A methionine at the very start of the target's chain sits in the middle of this binding site, with side chains from both antibody chains gathered around it. The target is a flavodoxin-like domain-containing protein from Chloroflexota, and the binder is an antibody Fv. All structures and outcomes here are computed, not measured.

Target: MMNVLVLYQSRNGHTRAAAQAIAQAVQSQRHFASVRSVAEVRSTDVAQADALFIGTWTQGFILFGVKPAGASLWVPALPSLMNKPVGAYCTYRYNPRGSLNKLSDLLMGQGGRIVAQQAFHRDRLDVGMKPFVQSVLDAASGDRL

Starting design: VH: QVQLQESGPGLVKPSETLSLTCTVSGFSISRNIWHWVRQAPGKGLEWLGVINGQGQTFYNTPFTSRLTISVDTSKNQFSLKLSSVTAADTAVYYCARQYKNALDHWGQGTLVTVSS VL: EIVLTQSPDFQSVTPKEKVTITCRASQSVNIFLHWYQQKPDQSPKLLIKHASTLESGIPSRFSGSGSGTDFTLTINSLEAEDAATYYCQQSYRSTITFGQGTKLEIK

Here is the predicted structure of the unmutated complex.
């Protein structure tokens, strides 16, 4: 069994709902899951985790660029991610574009090891959920060997 | 050096609640995952359940209605309560630490006898 | 539920002989199988983790092999102090079960 930490930054609740769905998928495989907003996370929460999921919502218009909302400000304010396996995710309405790559680059700068990425349409949180969660859990299990 | 020590009453009457505490020293209980395992006299090991530092639990299916595992991080302890005991619950009870995927440290065990 | 069946249940053995104990899982557990030694009136002690990885401080005469459903614990040259009961345990997909145990006695 593993301790899994699911972090979210959310404006309208869609990313929080994705975080809760991730936690449920983790728990269905008999792992422990904790859901925290990025504002609430402590270094002890990260230290206790065997794996992390970290996500936000997308911001901007397709024509002018889509980016992970405020991530250039809140990612550096996170505790060190201690080279732990991370699944980066976002919620989007129209098109996530390169938002996951931008988020992943920032998270690597904070010490995260990005092992999977998943964009969720805010109305279809189930699409891609199972393979995404499994990829991160498999990576964390391999680190425990 | 991590050490685990079980404590509690060695004799419990049928239908009452068995209550045990595991005291952890040399390591913070909030950082790992902690198990209860029992062994009836002359029998094999039986997994009961598991708890993390946040108090989240999983129980072995036969025990889900009778078993409660809890944690007190201020005392660096975790505890077991097994309700409605019978003679079948007579066993040596062990607490253990999970490191990676295996149980690397075990308490010395405490015998609990269920008898009228 | 994943059931682990050990063989034999009991074996009387001579010092310096090679001893082999098997553990069969009712379904694949990949490499998430571990071996424990329990001497009389003692708590279990981890010997082998992840099918074949020797725990620190365990003598090199102990070895493990296998994956999937069939696993083996081997003691290459039995010592008198190896008289104990041996258990396999699986942790596949966060489930936990133990084998019924194999008791080794010295002739």
């Amino acid at each position: 069994m593993m301790n899994v930490l699911v972090l979210y930054q959310s404006r309208n609740g869609h990313t929080r709902a994705a975080a809760q769905a991730i936690a449920q998928a983790v728990q269905s495989q008999r792992h422990f899951a904790s859901v925290r907003s990025v504002a609430e996370v402590r270094s002890t929460d990260v230290a206790q985790a065997d794996a992390l999921f970290i996500g936000t919502w997308t911001q901007g218009f397709i024509l002018f660029g889509v980016k992970p909302a405020g991530a250039s400000l809140w990612v550096p304010a996170l505790p060190s991610l201690m080279n732990k396996p991370v699944g980066a995710y976002c919620t989007y309405r129209y098109n996530p574009r390169g938002s996951l790559n931008k988020l992943s680059d920032l998270l690597m700068g904070q010490g995260g090891r990005i092992v999977a990425q998943q964009a969720f349409h805010r109305d279809r949180l189930d699409v891609g959920m199972k393979p995404f969660v499994q990829s991160v859990l498999d990576a964390a299990s391999g680190d425990r060997l | 050096q991590v050490q685990l020590q079980e404590s509690g009453p060695g004799l419990v009457k049928p239908s009452e609640t068995l209550s045990l505490t595991c005291t952890v020293s040399g390591f913070s209980i909030s950082r790992n995952i902690w198990h209860w395992v029992r062994q009836a006299p002359g029998k094999g090991l039986e997994w009961l359940g598991v708890i993390n530092g946040q108090g989240q639990t999983f129980y072995n299916t036969p025990f889900t209605s009778r078993l409660t595992i809890s944690v007190d991080t201020s005392k660096n302890q975790f505890s077991l309560k097994l309700s409605s005991v019978t003679a079948a619950d007579t066993a040596v009870y062990y607490c253990a630490r999970q490191y990676k995927n295996a149980l690397d440290h075990w308490g010395q065990g405490t015998l609990v006898t269920v008898s009228s | 539920e994943i059931v682990l069946t050990q063989s034999p249940d009991f074996q009387s053995v001579t010092p310096k002989e090679k001893v082999t104990i098997t553990c069969r899982a009712s379904q694949s557990v990949n490499i998430f199988l571990h071996w424990y030694q329990q001497k009389p009136d003692q708590s279990p002690k981890l010997l082998i983790k992840h099918a074949s990885t020797l725990e620190s401080g365990i003598p090199s005469r102990f070895s493990g092999s296998g994956s999937g459903t069939d696993f083996t614990l081997t003691i290459n040259s039995l010592e008198a102090e190896d008289a104990a009961t041996y258990y396999c345990q699986q942790s596949y997909r966060s489930t936990i079960t133990f084998g019924q145990g194999t008791k080794l006695e010295i002739k």

HC and LC mark the binder's heavy and light chains, each numbered sequentially, and residues without a chain label belong to the target. At the start, HC I33, V50 and F58 lie against both M1 and F32 of the target. CDR-H3 meets R144 near the target's C-terminus, while CDR-L3 rests on the loop carrying R30 and H31.

Problem: What does HC Q56Y + F58L do to the starting design?

Solution: Predicted binding is far weaker, and the start is retained. HC Q56 lies against F32 and hydrogen-bonds to the backbone of A33, while the HC F58 ring spans M1, R30, H31 and F32. The variant cannot be placed reliably on the target, so its contacts are unknown, and either replacement could be responsible.

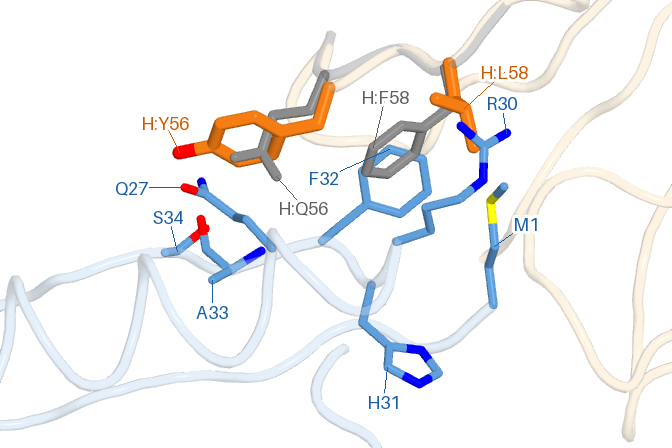
HC Q56Y + F58L is laid onto the earlier pose near M1, F32 and A33, with old side chains gray, new ones orange and target residues blue. In every panel, a dashed line is a polar contact in that particular model; the text counts only contacts that most of the models share.

Problem: How does HC Q98E + N101D fare in CDR-H3?

Solution: The calculation favors the pair, which becomes the best design so far. HC E98 keeps the glutamine's hydrogen bond to the M1 backbone, presses against that residue and adds a salt bridge to R144. HC D101 turns a hydrogen bond with R144 into another salt bridge. Matching the arginine's charge plausibly outweighs the backbone hydrogen bonds lost at HC K100 and LC S94, though this round cannot divide the credit.

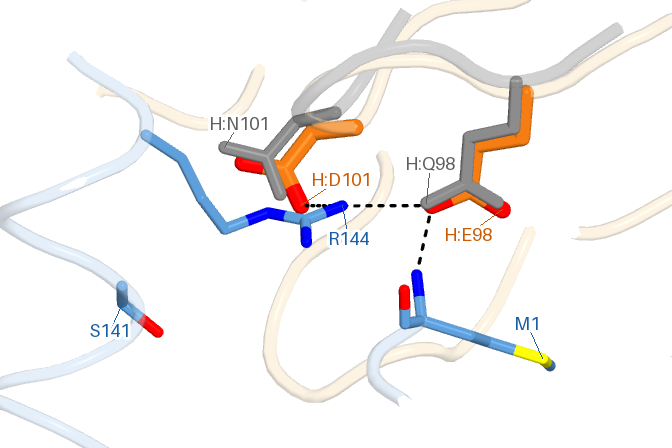
HC Q98E + N101D is shown with M1, S141 and R144.

Problem: What follows from LC R93Y in CDR-L3?

Solution: It is strongly disfavored and is dropped. LC R93 only grazes Q29 and R30, yet the tyrosine variant has no dependable modelled position. Such light contacts do not explain so large a loss.

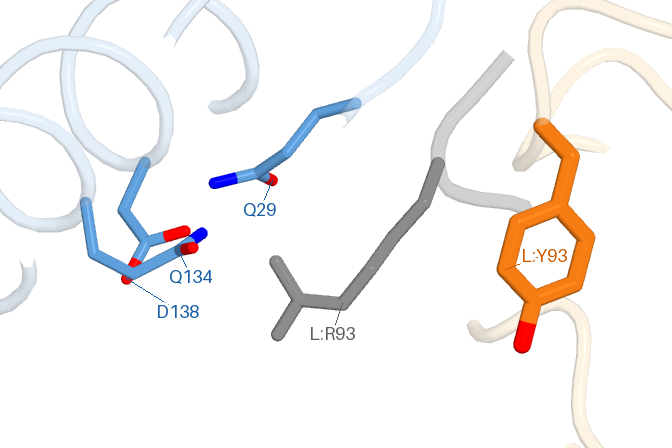
LC R93Y appears with Q29, Q134 and D138.

Problem: And LC S94G, next door?

Solution: This replacement is predicted to boost binding and is carried forward. The serine touches M1 and R30 and hydrogen-bonds to H31 and the R30 backbone. Glycine gives those up for a hydrogen bond from its own backbone to R30. Its flexibility may let the loop settle more comfortably.

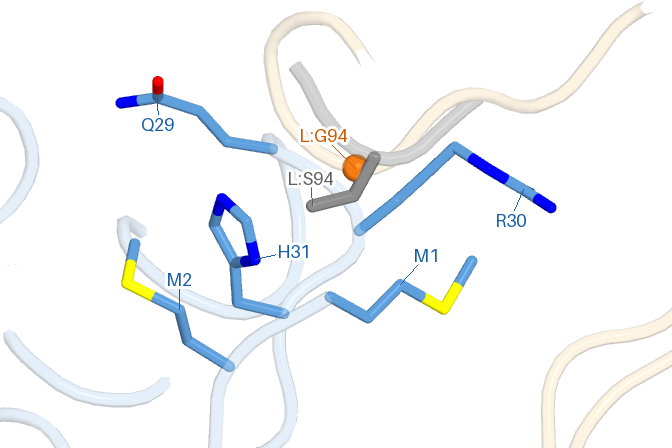
LC S94G is drawn beside M1, R30 and H31.

Problem: How does HC I33L + F58V compare?

Solution: It is far inferior by the score and is set aside. Both positions still reach M1 and F32, but HC L33 loses M2, and HC V58 loses R30 and H31. The side chains stay hydrophobic, so the likely problem is shape and reach at one or both positions.

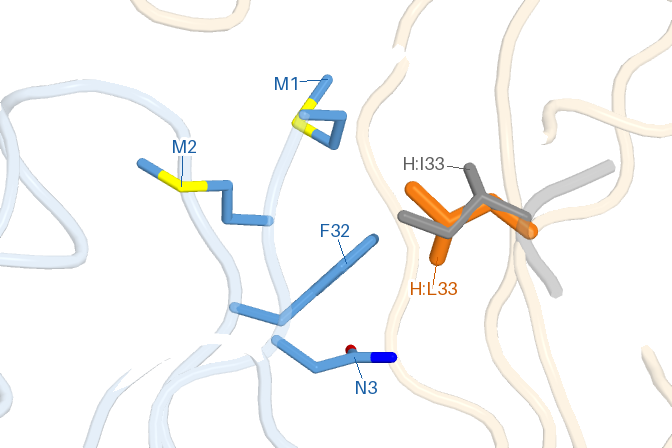
HC I33L is shown among M1, M2, N3 and F32.

Problem: What does an added hydroxyl do in LC F32Y?

Solution: Predicted binding is essentially unchanged, so phenylalanine stays. This CDR-L1 ring already rests on S141, and tyrosine extends the contact to L145 without evident benefit.

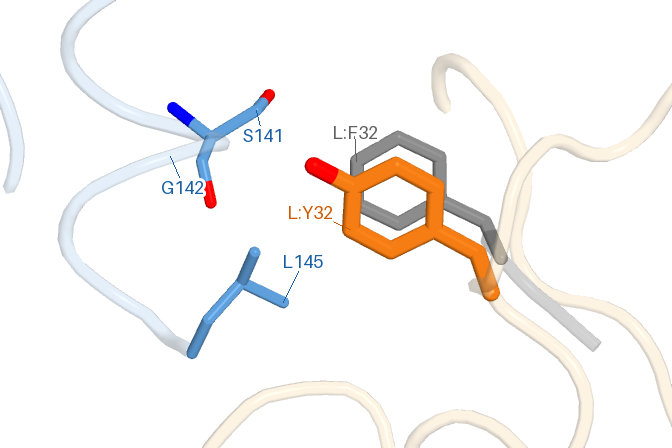
LC F32Y sits alongside S141, G142 and L145.

Problem: What happens with HC E98L?

Solution: The calculation disfavors it, and glutamate remains. Leucine lies against M1 but can form neither the hydrogen bond to its backbone nor the salt bridge to R144. HC I33 also loses touch with M1. Hydrophobic contact seems a poor substitute for polar bonding here.

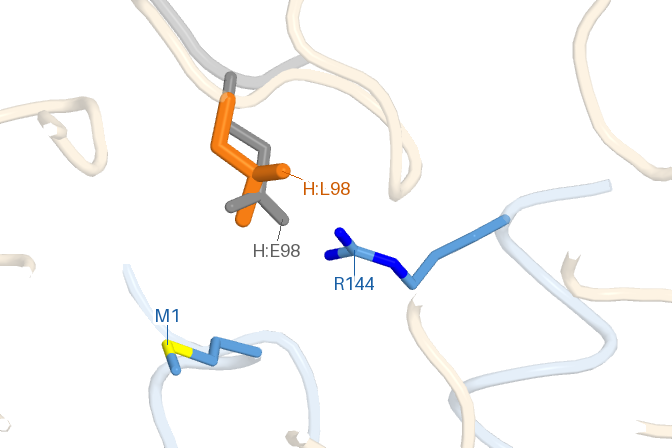
HC E98L is pictured with M1 and R144.

Problem: How does CDR-L3 respond to LC G94P?

Solution: Predicted binding is weaker, so glycine is kept. Proline touches R30, but the backbone hydrogen bond disappears, as does the contact between framework residue HC W47 and M1. Proline's rigid ring and missing amide hydrogen could both contribute.

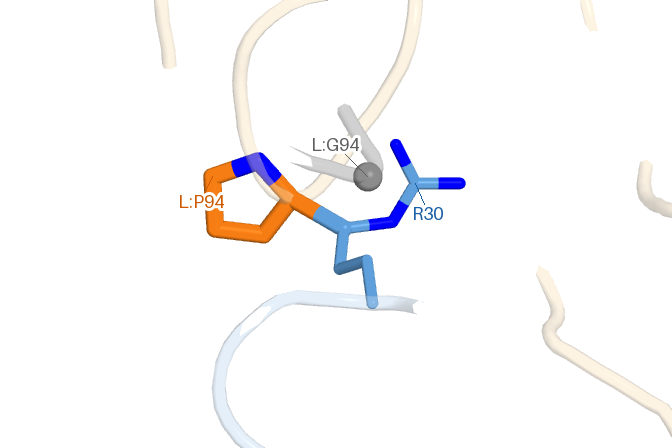
LC G94P is shown by R30, with the old binder laid onto the new pose.

Problem: What is the effect of HC Q54L + D101K?

Solution: The pair is inferior by the score and goes no further. In CDR-H2, HC L54 loses the glutamine's hydrogen bond to Q48 and only skims the surface. HC K101 trades the salt bridge with R144 for a hydrogen bond to S141. Either lost interaction might account for the decline.

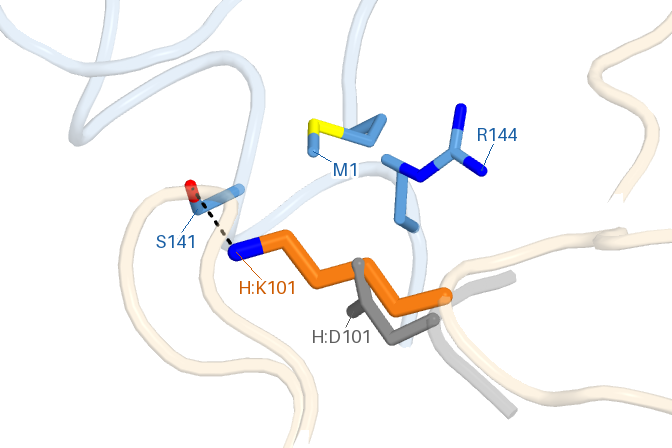
HC D101K appears with M1, S141 and R144.

Problem: Where does HC S30N + LC G94W land?

Solution: It is predicted to diminish binding sharply and is discarded. In CDR-H1, HC position 30 merely brushes Q48 before and after. LC W94 spreads over M1, R30, H31 and F32, but the glycine's hydrogen bond is gone, HC W47 loses M1, and HC F58 loses M1 and R30. The tryptophan may be crowding out the heavy chain, although it is not tested alone.

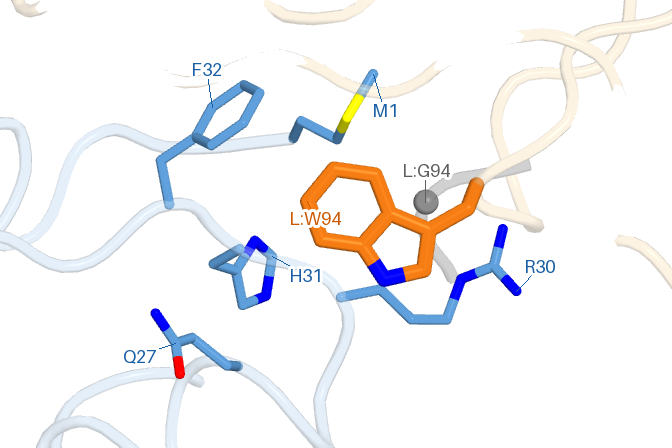
LC G94W is drawn with M1, R30, H31 and F32, the old binder laid onto the new pose.

Problem: What comes of HC K100D in CDR-H3?

Solution: The calculation heavily disfavors it, and lysine stays. HC K100 rests against R144, so an acid might look like a natural partner, but the aspartate variant yields no trustworthy complex. Perhaps a loop already carrying HC E98 and D101 cannot accommodate more negative charge.

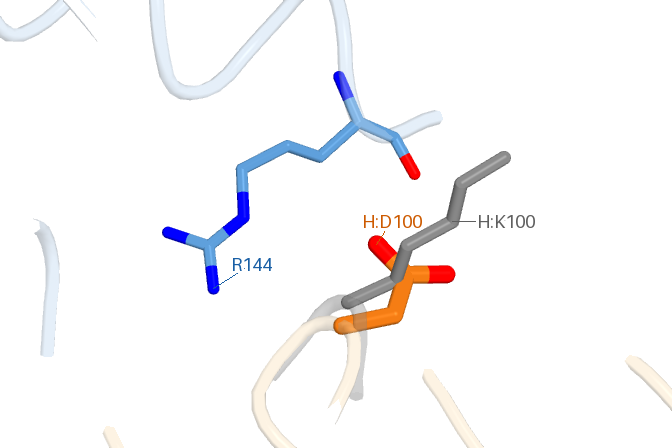
HC K100D is shown next to R144.

Problem: How does HC I51L in CDR-H2 perform?

Solution: It is about level by the score and is not adopted. Isoleucine and leucine both make only glancing contact with F32, which fits the lack of effect.

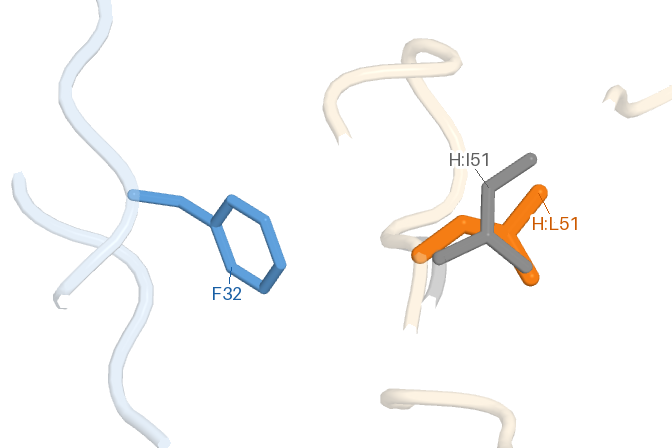
HC I51L is pictured near F32.

Problem: What does reversing the charge with HC E98K do?

Solution: Predicted binding is much weaker, leaving the best design so far in place. Lysine still hydrogen-bonds to the M1 backbone, but puts a positive charge near R144 where glutamate forms a salt bridge. Repulsion would explain why it fares worse than neutral leucine.

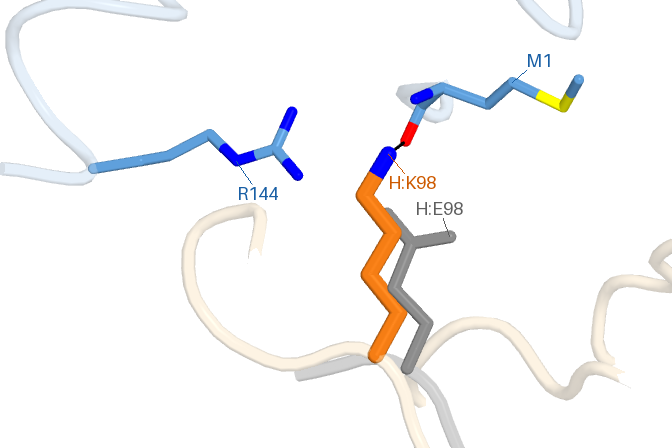
HC E98K is drawn with M1 and R144.

Problem: What about HC F58Y?

Solution: The calculation has no real preference, so phenylalanine is retained. Tyrosine preserves the contacts with M1, R30, H31 and F32 and adds hydrogen bonds to the backbones of Q27 and H31. These may only repay the cost of taking its hydroxyl out of water.

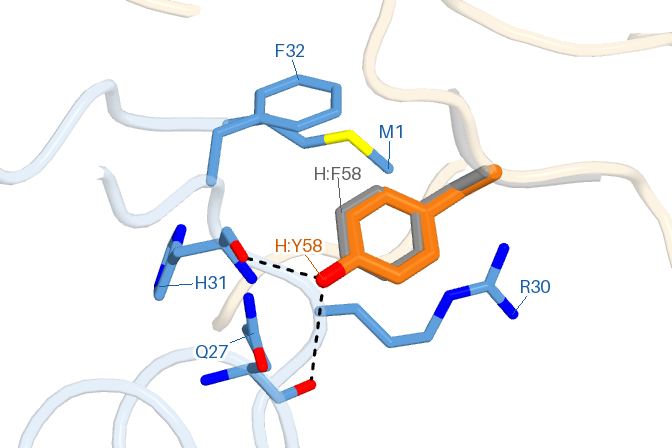
HC F58Y appears among M1, Q27, R30, H31 and F32.

Problem: How does HC F58V + LC R93Y turn out?

Solution: The combination is far inferior by the score and is left behind. Valine again fails to reach R30 and H31, and LC Y93 loses the arginine's faint contacts with H31, Q134 and D138. Nearby, HC I33 loses M2, while HC W47 and V50 lose M1. Since LC R93Y is strongly disfavored alone, the valine's share is uncertain.

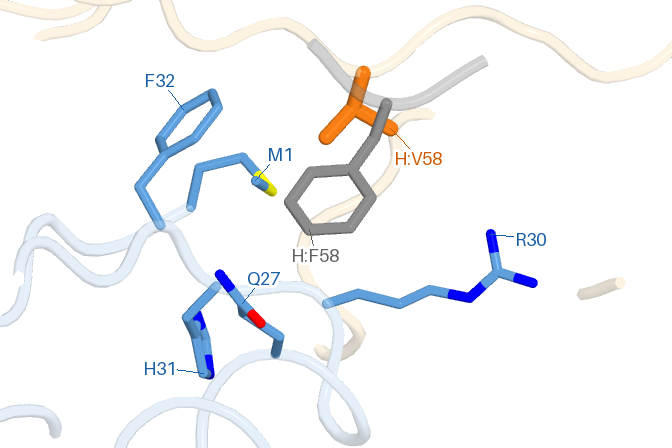
HC F58V is shown with M1, R30, H31 and F32.

Problem: What does LC I31K do in CDR-L1?

Solution: Predicted binding is stronger, and the replacement is kept. Isoleucine lies against L145, whereas lysine hardly reaches it. Elsewhere, LC H50 gains contact with R144, and HC E98 loses its salt bridge to that arginine. These mixed changes do not clearly explain the gain.

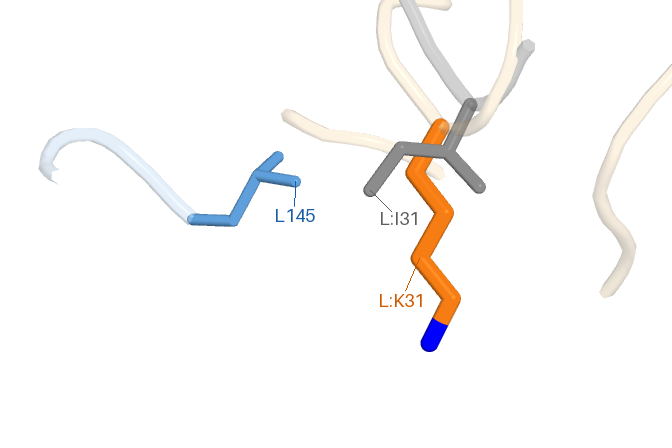
LC I31K is drawn beside L145.

The best design overall carries HC Q98E + N101D and LC I31K + S94G. It is far superior to the start by the score, and its interface is modelled with confidence.

Final design: VH: QVQLQESGPGLVKPSETLSLTCTVSGFSISRNIWHWVRQAPGKGLEWLGVINGQGQTFYNTPFTSRLTISVDTSKNQFSLKLSSVTAADTAVYYCAREYKDALDHWGQGTLVTVSS VL: EIVLTQSPDFQSVTPKEKVTITCRASQSVNKFLHWYQQKPDQSPKLLIKHASTLESGIPSRFSGSGSGTDFTLTINSLEAEDAATYYCQQSYRGTITFGQGTKLEIK

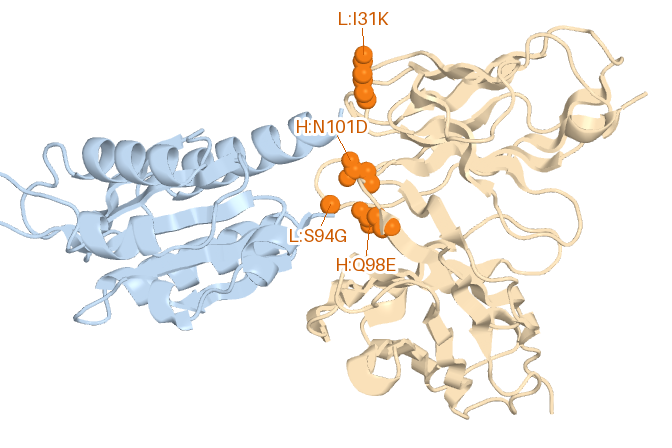
The whole final complex shows the target in pale blue, the binder in pale orange and the side chains that differ from the start as orange spheres.

For this target, the predictions favor a hydrophobic cradle of HC I33, W47, V50 and F58 around the patch formed by M1 and F32, edged by hydrogen bonds from HC N52 to N3 and from HC Q56 to A33. Phenylalanine or tyrosine suits HC position 58. Smaller side chains there appear only in strongly disfavored pairs.

Near R144, they favor acids at HC positions 98 and 101, with lysine retained at HC position 100. On the light chain, they prefer lysine at 31, flexible glycine at 94 and arginine at 93, which forms a salt bridge with the target's D138 in the final model. The choices to avoid are leucine or lysine at HC position 98, aspartate at HC position 100, tyrosine at LC position 93, and proline, or probably anything bulky, at LC position 94.